One arginine stood out on the target, a bacterial ParE-like toxin domain-containing protein, because all three helices of the starting minibinder came close to it. Nearby lay a second arginine, a hydrophobic helical patch and exposed strands. No binding was measured: every structure was computed, and every outcome was inferred from those predictions.

Target sequence: MTSDTTREFRRRLAALSPDVRAYARRAYARWMRDPWHPSLQFKTIHQTLPIYSVRIGLHWRAIGVKRDDMIVWFWIGSHKHYDQKVEQLRRTQ

Starting binder: QSSSKKSLKKLLRIVDFVFERHKPYRKLGYNVGYYIMMYLFNGGSGPPDAEAAALVAEEDAEEEAEEAALE

Co-folded model of the target and the binder:
């Protein structure tokens, strides 16, 4: 499985501390080798769209959209902000 | 208002744009997304990798223009 990124993801990643970027690099390396490794918690987070999340260390998450055999990552942030983002993505009006 | 629904539609359009941008290279076996990701993990703006920095800047500008067109 391969990946790509949006500008939003790249901006968010660049704003994180070097330690968090290192956590993200290790999670990404593991995800490429075995995306279904239990520690990654790689899973859908939307009931109808192929939107997935992955765990990065203890306190961080990334979110992407699956297209064919790849993920396009569009968001990365703390677990607290992740809960808010997931609710935003699921909400209809 | 349905701002979340409009935001989601815009997100999916941007994802499609990004996906299509590198598709020809993926068909040739080049993993441009991996190349960019490795650059970003090293701090994003490192002077020693001018080619990666220029590519990211160009792709950021392309996406910003696409986002504006979708507003």
């Amino acid at each position: 499985m391969t990946s790509d990124t949006t500008r939003e993801f790249r901006r968010r990643l660049a704003a994180l501390s070097p330690d968090v970027r290192a956590y993200a690099r290790r999670a990404y390396a593991r995800w490429m080798r075995d995306p279904w490794h239990p520690s990654l918690q790689f899973k859908t987070i939307h009931q109808t769209l192929p939107i997935y999340s992955v765990r990065i260390g203890l306190h961080w998450r990334a979110i992407g959209v699956k297209r064919d055999d790849m993920i396009v990552w569009f968001w990365i942030g703390s677990h607290k902000h992740y809960d808010q983002k997931v609710e935003q993505l699921r909400r209809t009006q | 208002q349905s701002s979340s629904k409009k935001s989601l539609k815009k997100l999916l359009r941007i994802v499609d744009f990004v996906f299509e941008r590198h598709k020809p290279y993926r068909k040739l076996g080049y993993n441009v997304g991996y190349y960019i990701m490795m650059y970003l993990f090293n701090g994003g703006s490192g002077p020693p990798d001018a080619e990666a920095a220029a590519l990211v800047a160009e792709e950021d500008a392309e996406e910003e223009a696409e986002e504006a067109a979708l507003e």

Substituted residues below belong to the binder, and the residues they contacted belong to the target. The best design so far is called the incumbent.

## Trial 1: Arg21

The first substitution was Arg21 to Met, in helix 1, where the arginine sat near the target's like-charged Arg10. It was predicted to be very harmful. No reliable complex emerged, although removing a repulsion might have been expected to help. The contacts did not explain this.

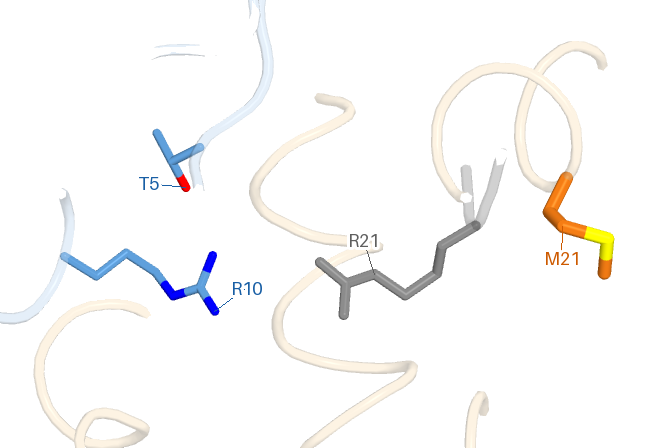
Arg21 to Met, with the old side chain gray, the new one orange, and target Thr5 and Arg10 blue. Here and below, any dashes link polar atoms that lie close in one sampled model; the discussion ignores those that don't recur across predictions.

## Trial 2: Phe41 and helix 3

This trial combined Phe41 to Trp, Glu63 to Gln, Glu64 to Asp and Glu67 to Asp. Phe41, in helix 2, packed against target Leu13, Ala24, Arg25 and Tyr28. Glu63 formed a salt bridge with Arg10 and a hydrogen bond to the Arg7 backbone, while Glu64 and Glu67 met the Arg7 side chain.

The variant came out far behind in the prediction, without a dependable pose. Tryptophan may have crowded the patch, or the neutralized and shortened acids may have served the arginines poorly.

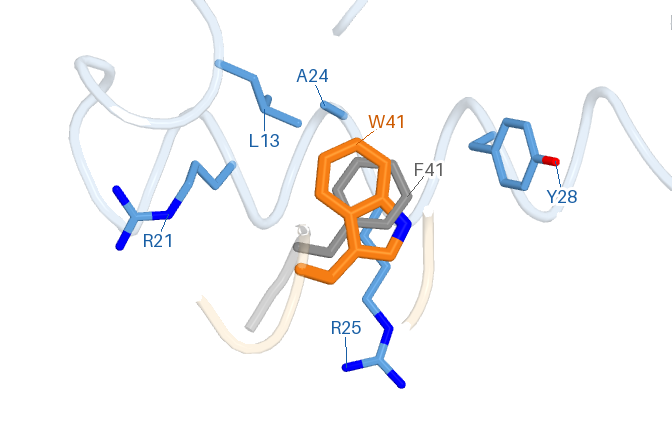
Phe41 to Trp beside target Leu13, Ala24, Arg25 and Tyr28.

## Trial 3: Leu8, Tyr34 and two acids

The substitutions were Leu8 to Trp, Tyr34 to His, Asp60 to Glu and Glu63 to His. Leu8 touched target Leu49, Tyr34 lay against Tyr28 and Met32, and both acids paired with Arg10.

This was a much poorer predicted binder, with no trustworthy placement. Losing the Glu63 charge was one plausible cause among four.

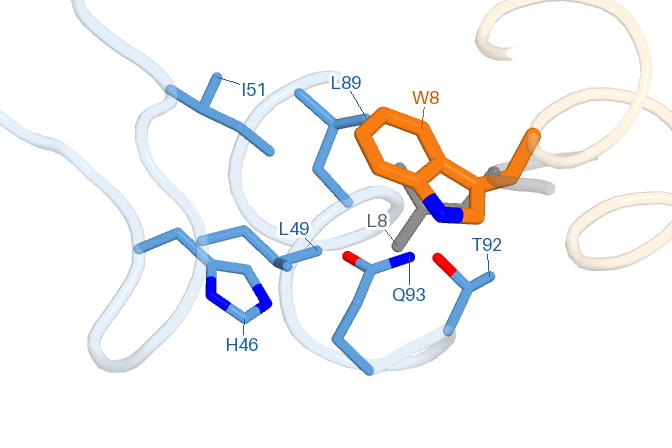
Leu8 to Trp near target His46, Leu49, Leu89 and Thr92.

## Trial 4: Gly44

Gly44 to Lys changed a loop residue with no consistent target contact. The substitution was predicted to be beneficial, and the variant became the incumbent. Lysine made no lasting contact either, so any explanation, such as a less flexible loop, was indirect.

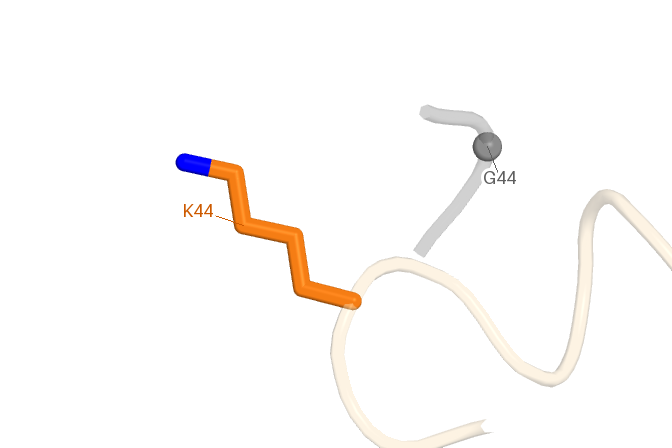
Gly44 to Lys, with no target residue close enough to draw.

## Trial 5: Ile36

Ile36 to Val shortened a helix 2 side chain that grazed target Thr5 and Arg10. The result was a poorer predicted binder.

Valine lost those contacts, and helix 1 lost packing on target Asp4, Thr6 and Val65, although binder Arg21 gained a salt bridge with Asp4. Isoleucine may have helped position the helices.

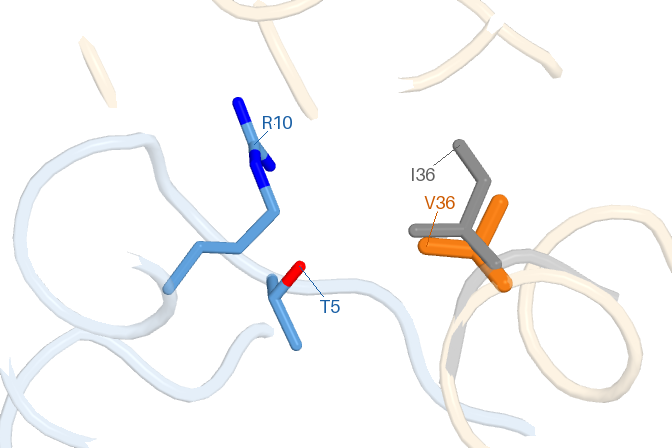
Ile36 to Val next to target Thr5 and Arg10.

## Trial 6: Met37 and the N-terminal region

Gln1 to Ser, Ser7 to Met, Pro24 to Lys and Met37 to Phe came together. Gln1 and Pro24 had no regular contacts, Ser7 brushed target Gln88, and Met37 packed against Thr5, Tyr28 and Trp73.

The set came out behind in the prediction. Met7 packed on Gln88, while Phe37 kept Tyr28 but exchanged Thr5 and Trp73 for Arg25. Binder Tyr34 also lost Tyr28. The rigid ring perhaps fitted less well, though its effect was not isolated.

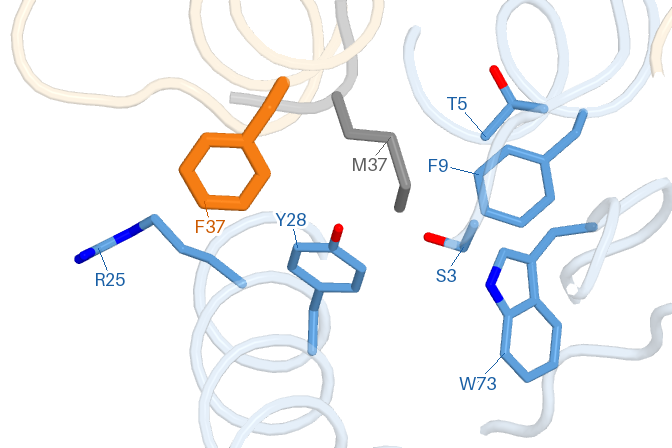
Met37 to Phe among target Thr5, Phe9, Arg25, Tyr28 and Trp73.

## Trial 7: Two valines, Leu40 and Asp60

This variant carried Val15 to Glu, Val18 to Ile, Leu40 to His and Asp60 to Asn. The valines rested on target Val72, with Val15 also touching Val65 and Val18 touching Asp4 and Thr6. Leu40 packed against Arg10 and Leu13, and Asp60 paired with Arg10.

Together they were predicted to be strongly deleterious, and the binder could not be placed reliably. Putting a charge against two target valines was a likely liability, as was giving up a salt bridge.

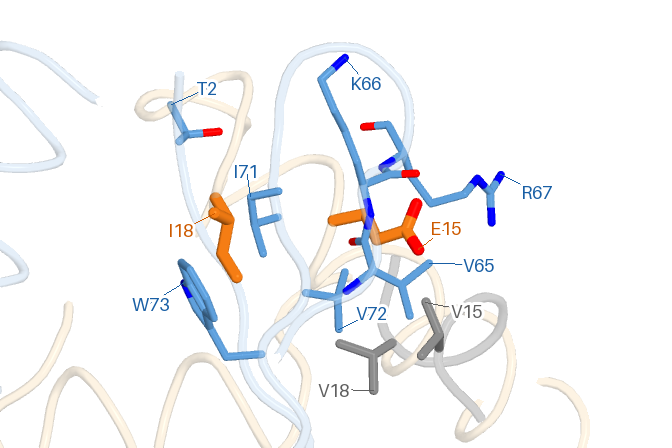
Val15 to Glu and Val18 to Ile near target Val65, Arg67 and Val72.

## Trial 8: Met37

Met37 to Gln altered only the side chain lying against target Thr5, Tyr28 and Trp73. It came out far behind in the prediction and yielded no convincing complex. Glutamine is about as long as methionine, so the likely problem was a polar amide in a largely nonpolar recess.

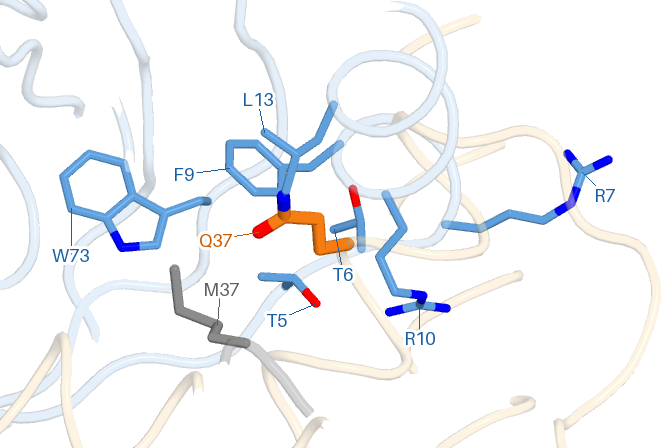
Met37 to Gln with target Thr5, Phe9, Leu13 and Trp73.

## Trial 9: Val18

Val18 to Ala trimmed the helix 1 residue touching target Asp4, Thr6 and Val72. The variant was a far poorer predicted binder. Alanine retained only Val72, suggesting that valine's two extra methyl groups were needed to fill the space over these strands.

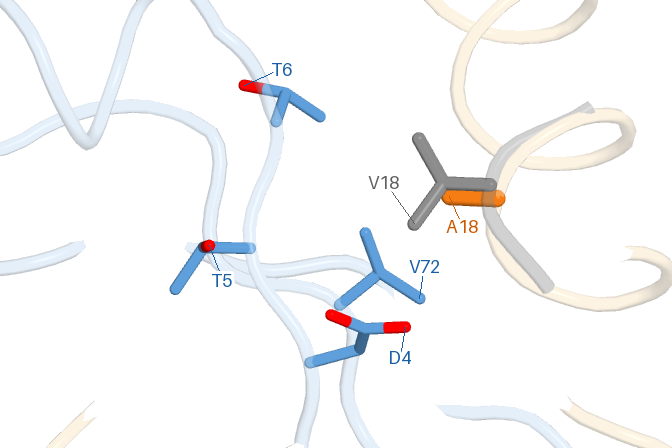
Val18 to Ala facing target Asp4, Thr6 and Val72.

## Trial 10: His22, two aromatics and Glu66

The substitutions were His22 to Arg, Tyr34 to Phe, Phe41 to Leu and Glu66 to His. His22 hydrogen-bonded to target Asp4, Tyr34 touched Tyr28 and Met32, and Phe41 covered Leu13, Ala24, Arg25 and Tyr28. Glu66 had no regular partner.

The combination was predicted to be helpful, and all four were carried forward. Arg22 formed a salt bridge with Asp4 and packed on Met70. Phe34 and Leu41 kept their predecessors' partners, and His66 stayed clear of the target. Binder Arg21 no longer approached Arg10. The new charge pair may have contributed, but no substitution was tested alone.

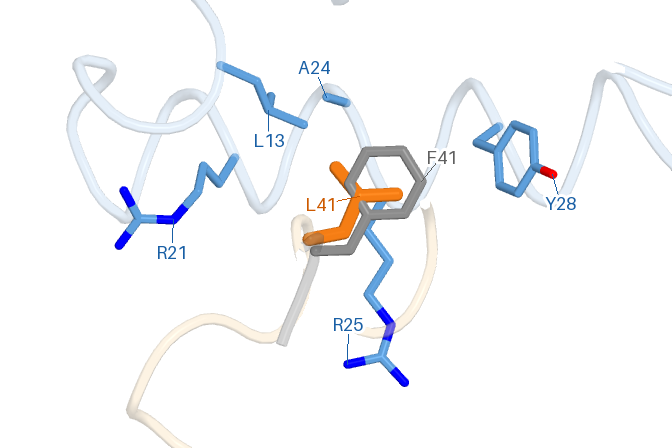
Phe41 to Leu against target Leu13, Ala24, Arg25 and Tyr28.

## Trial 11: Helix 1 and Leu40

This trial made Leu11 to Asn, Ile14 to Pro, Phe19 to Arg and Leu40 to Ala. Leu11 packed on target Phe74, Ile14 on Thr6, Phe19 on Arg67, Asp68 and Met70, and Leu40 on Arg10 and Leu13.

A much poorer predicted binder resulted, lacking a credible pose. Each substitution reduced hydrophobic packing potential, and proline could also have disrupted helix 1.

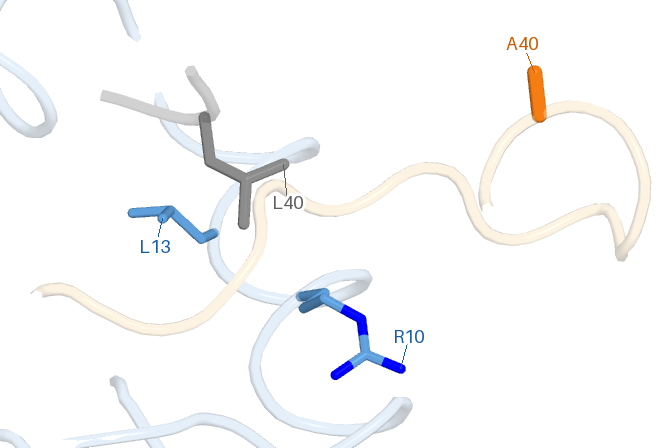
Leu40 to Ala beside target Arg10 and Leu13.

## Trial 12: Met37 and Glu63

Met37 to Ile was paired with Glu63 to Arg. In this incumbent, Met37 touched target Phe9 and Tyr28, while Glu63 engaged Thr6, Arg7 and Arg10.

The pair was predicted to be highly deleterious. Ile37 traded Phe9 for Thr5, and Arg63 lost the salt bridge and hydrogen bond, leaving a positive charge near Arg10. Repulsion probably contributed, though the branched isoleucine may also have fitted poorly.

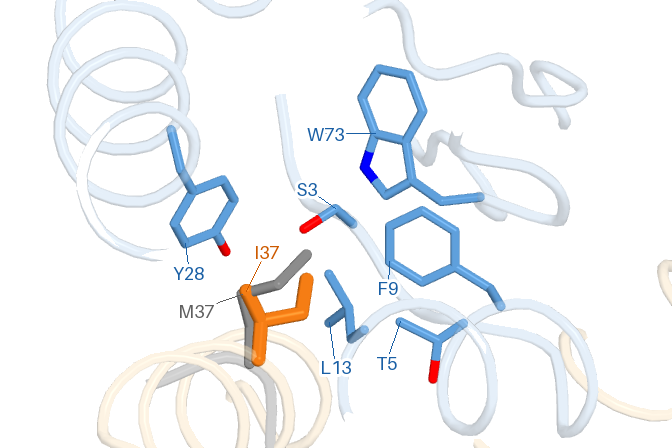
Met37 to Ile near target Thr5, Phe9, Tyr28 and Trp73.

## Trial 13: Ser45 and Glu59

Ser45 to Lys changed a loop residue with no persistent contact, and Glu59 to Leu changed a helix 3 residue that skimmed target Arg10. The variant came out ahead in the prediction and became the incumbent.

Lys45 found no partner, and Leu59 still only skimmed Arg10. Binder Arg22 lost Met70 and drew near Arg10, and Leu12 lost Val65. These contacts did not account for the gain.

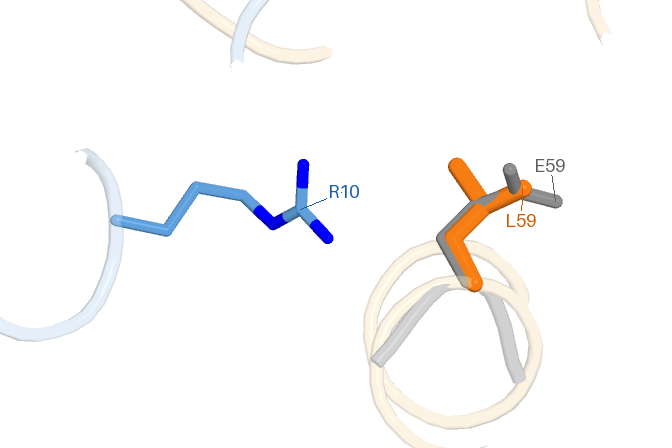
Glu59 to Leu near target Arg10.

## Trial 14: Leu11

Leu11 to Ala cut back the helix 1 side chain resting on target Phe74. This was predicted to be severely harmful, leaving no well-defined complex. Together with the asparagine variant, it suggested that the aromatic ring needed a sizeable nonpolar partner.

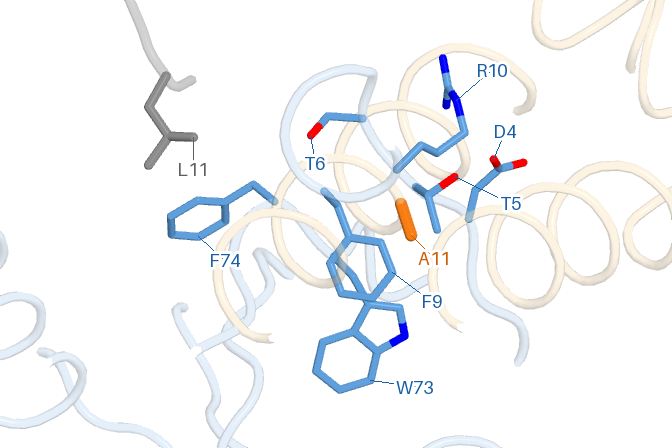
Leu11 to Ala with target Thr6, Phe9, Trp73 and Phe74.

## Trial 15: Met37 and three glutamates

The substitutions were Met37 to Leu, Glu63 to Tyr, Glu64 to Lys and Glu67 to Arg. Met37 lay against target Phe9 and Tyr28. All three glutamates contacted Arg7, and Glu63 also paired with Arg10.

The design fell far behind in the prediction, with no reliable pose. Turning an acidic face basic opposite two arginines was the likeliest cause, so Leu37 could not be judged separately.

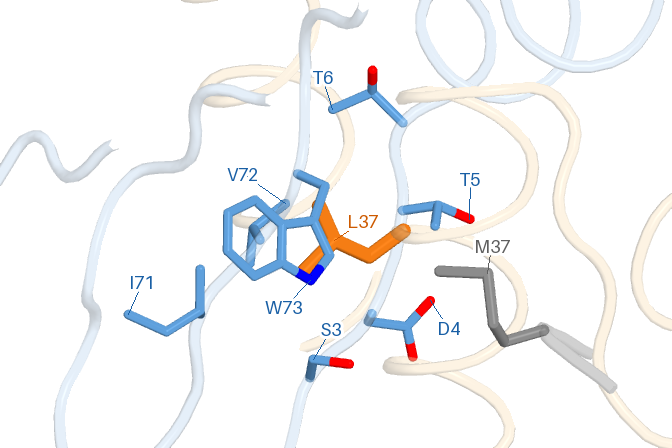
Met37 to Leu near target Thr5, Thr6, Val72 and Trp73.

## Trial 16: Phe19 and helix 3

Phe19 to Trp accompanied Val56 to Phe, Asp60 to Gln and Glu67 to Ile. Phe19 packed against target Arg67, Asp68 and Met70, and Val56 grazed Arg10. Asp60 and Glu67 formed salt bridges with Arg10 and Arg7, respectively.

The set was predicted to be very harmful, and its placement was uncertain. Two lost acids, two bulkier side chains, or both could have been responsible.

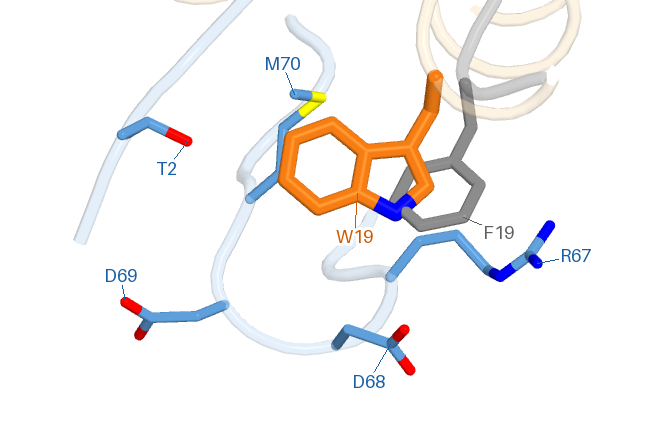
Phe19 to Trp beside target Arg67, Asp68 and Met70.

## What the target wanted

The best design came from trial 13 and was a far better predicted binder than the start, with a confidently modelled interface. It carried His22 to Arg, Tyr34 to Phe, Phe41 to Leu, Gly44 to Lys, Ser45 to Lys, Glu59 to Leu and Glu66 to His.

Final binder: QSSSKKSLKKLLRIVDFVFERRKPYRKLGYNVGFYIMMYLLNGKKGPPDAEAAALVAELDAEEEAHEAALE

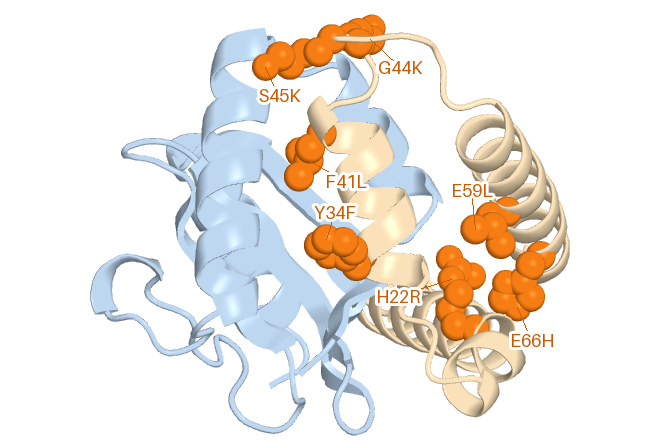
The final complex, with the target pale blue, the binder pale orange, and side chains differing from the start as orange spheres.

On helix 1, the predictions favored nonpolar side chains over the target's strands: Leu11 on Phe74, Val15 on Val65 and Val72, and Val18 on Asp4, Thr6 and Val72. Binder Phe19 covered Met70, while Asp16 and Glu20 paired with target Arg67, and Arg22 with target Asp4.

On helix 2, they favored flexible, nonpolar Met37 against target Phe9 and Tyr28. Binder Phe34, Met38, Leu40 and Leu41 completed the packing around target Tyr28 and Leu13. On helix 3, they favored acids at 60, 63, 64 and 67 facing target Arg7 and Arg10, although these were only ever changed alongside other residues.

Single substitutions argued against alanine at binder position 11 or 18, glutamine at 37, methionine at 21 and, less strongly, valine at 36. The combined trials suggested avoiding neutral or basic replacements for the acids that engaged the two target arginines.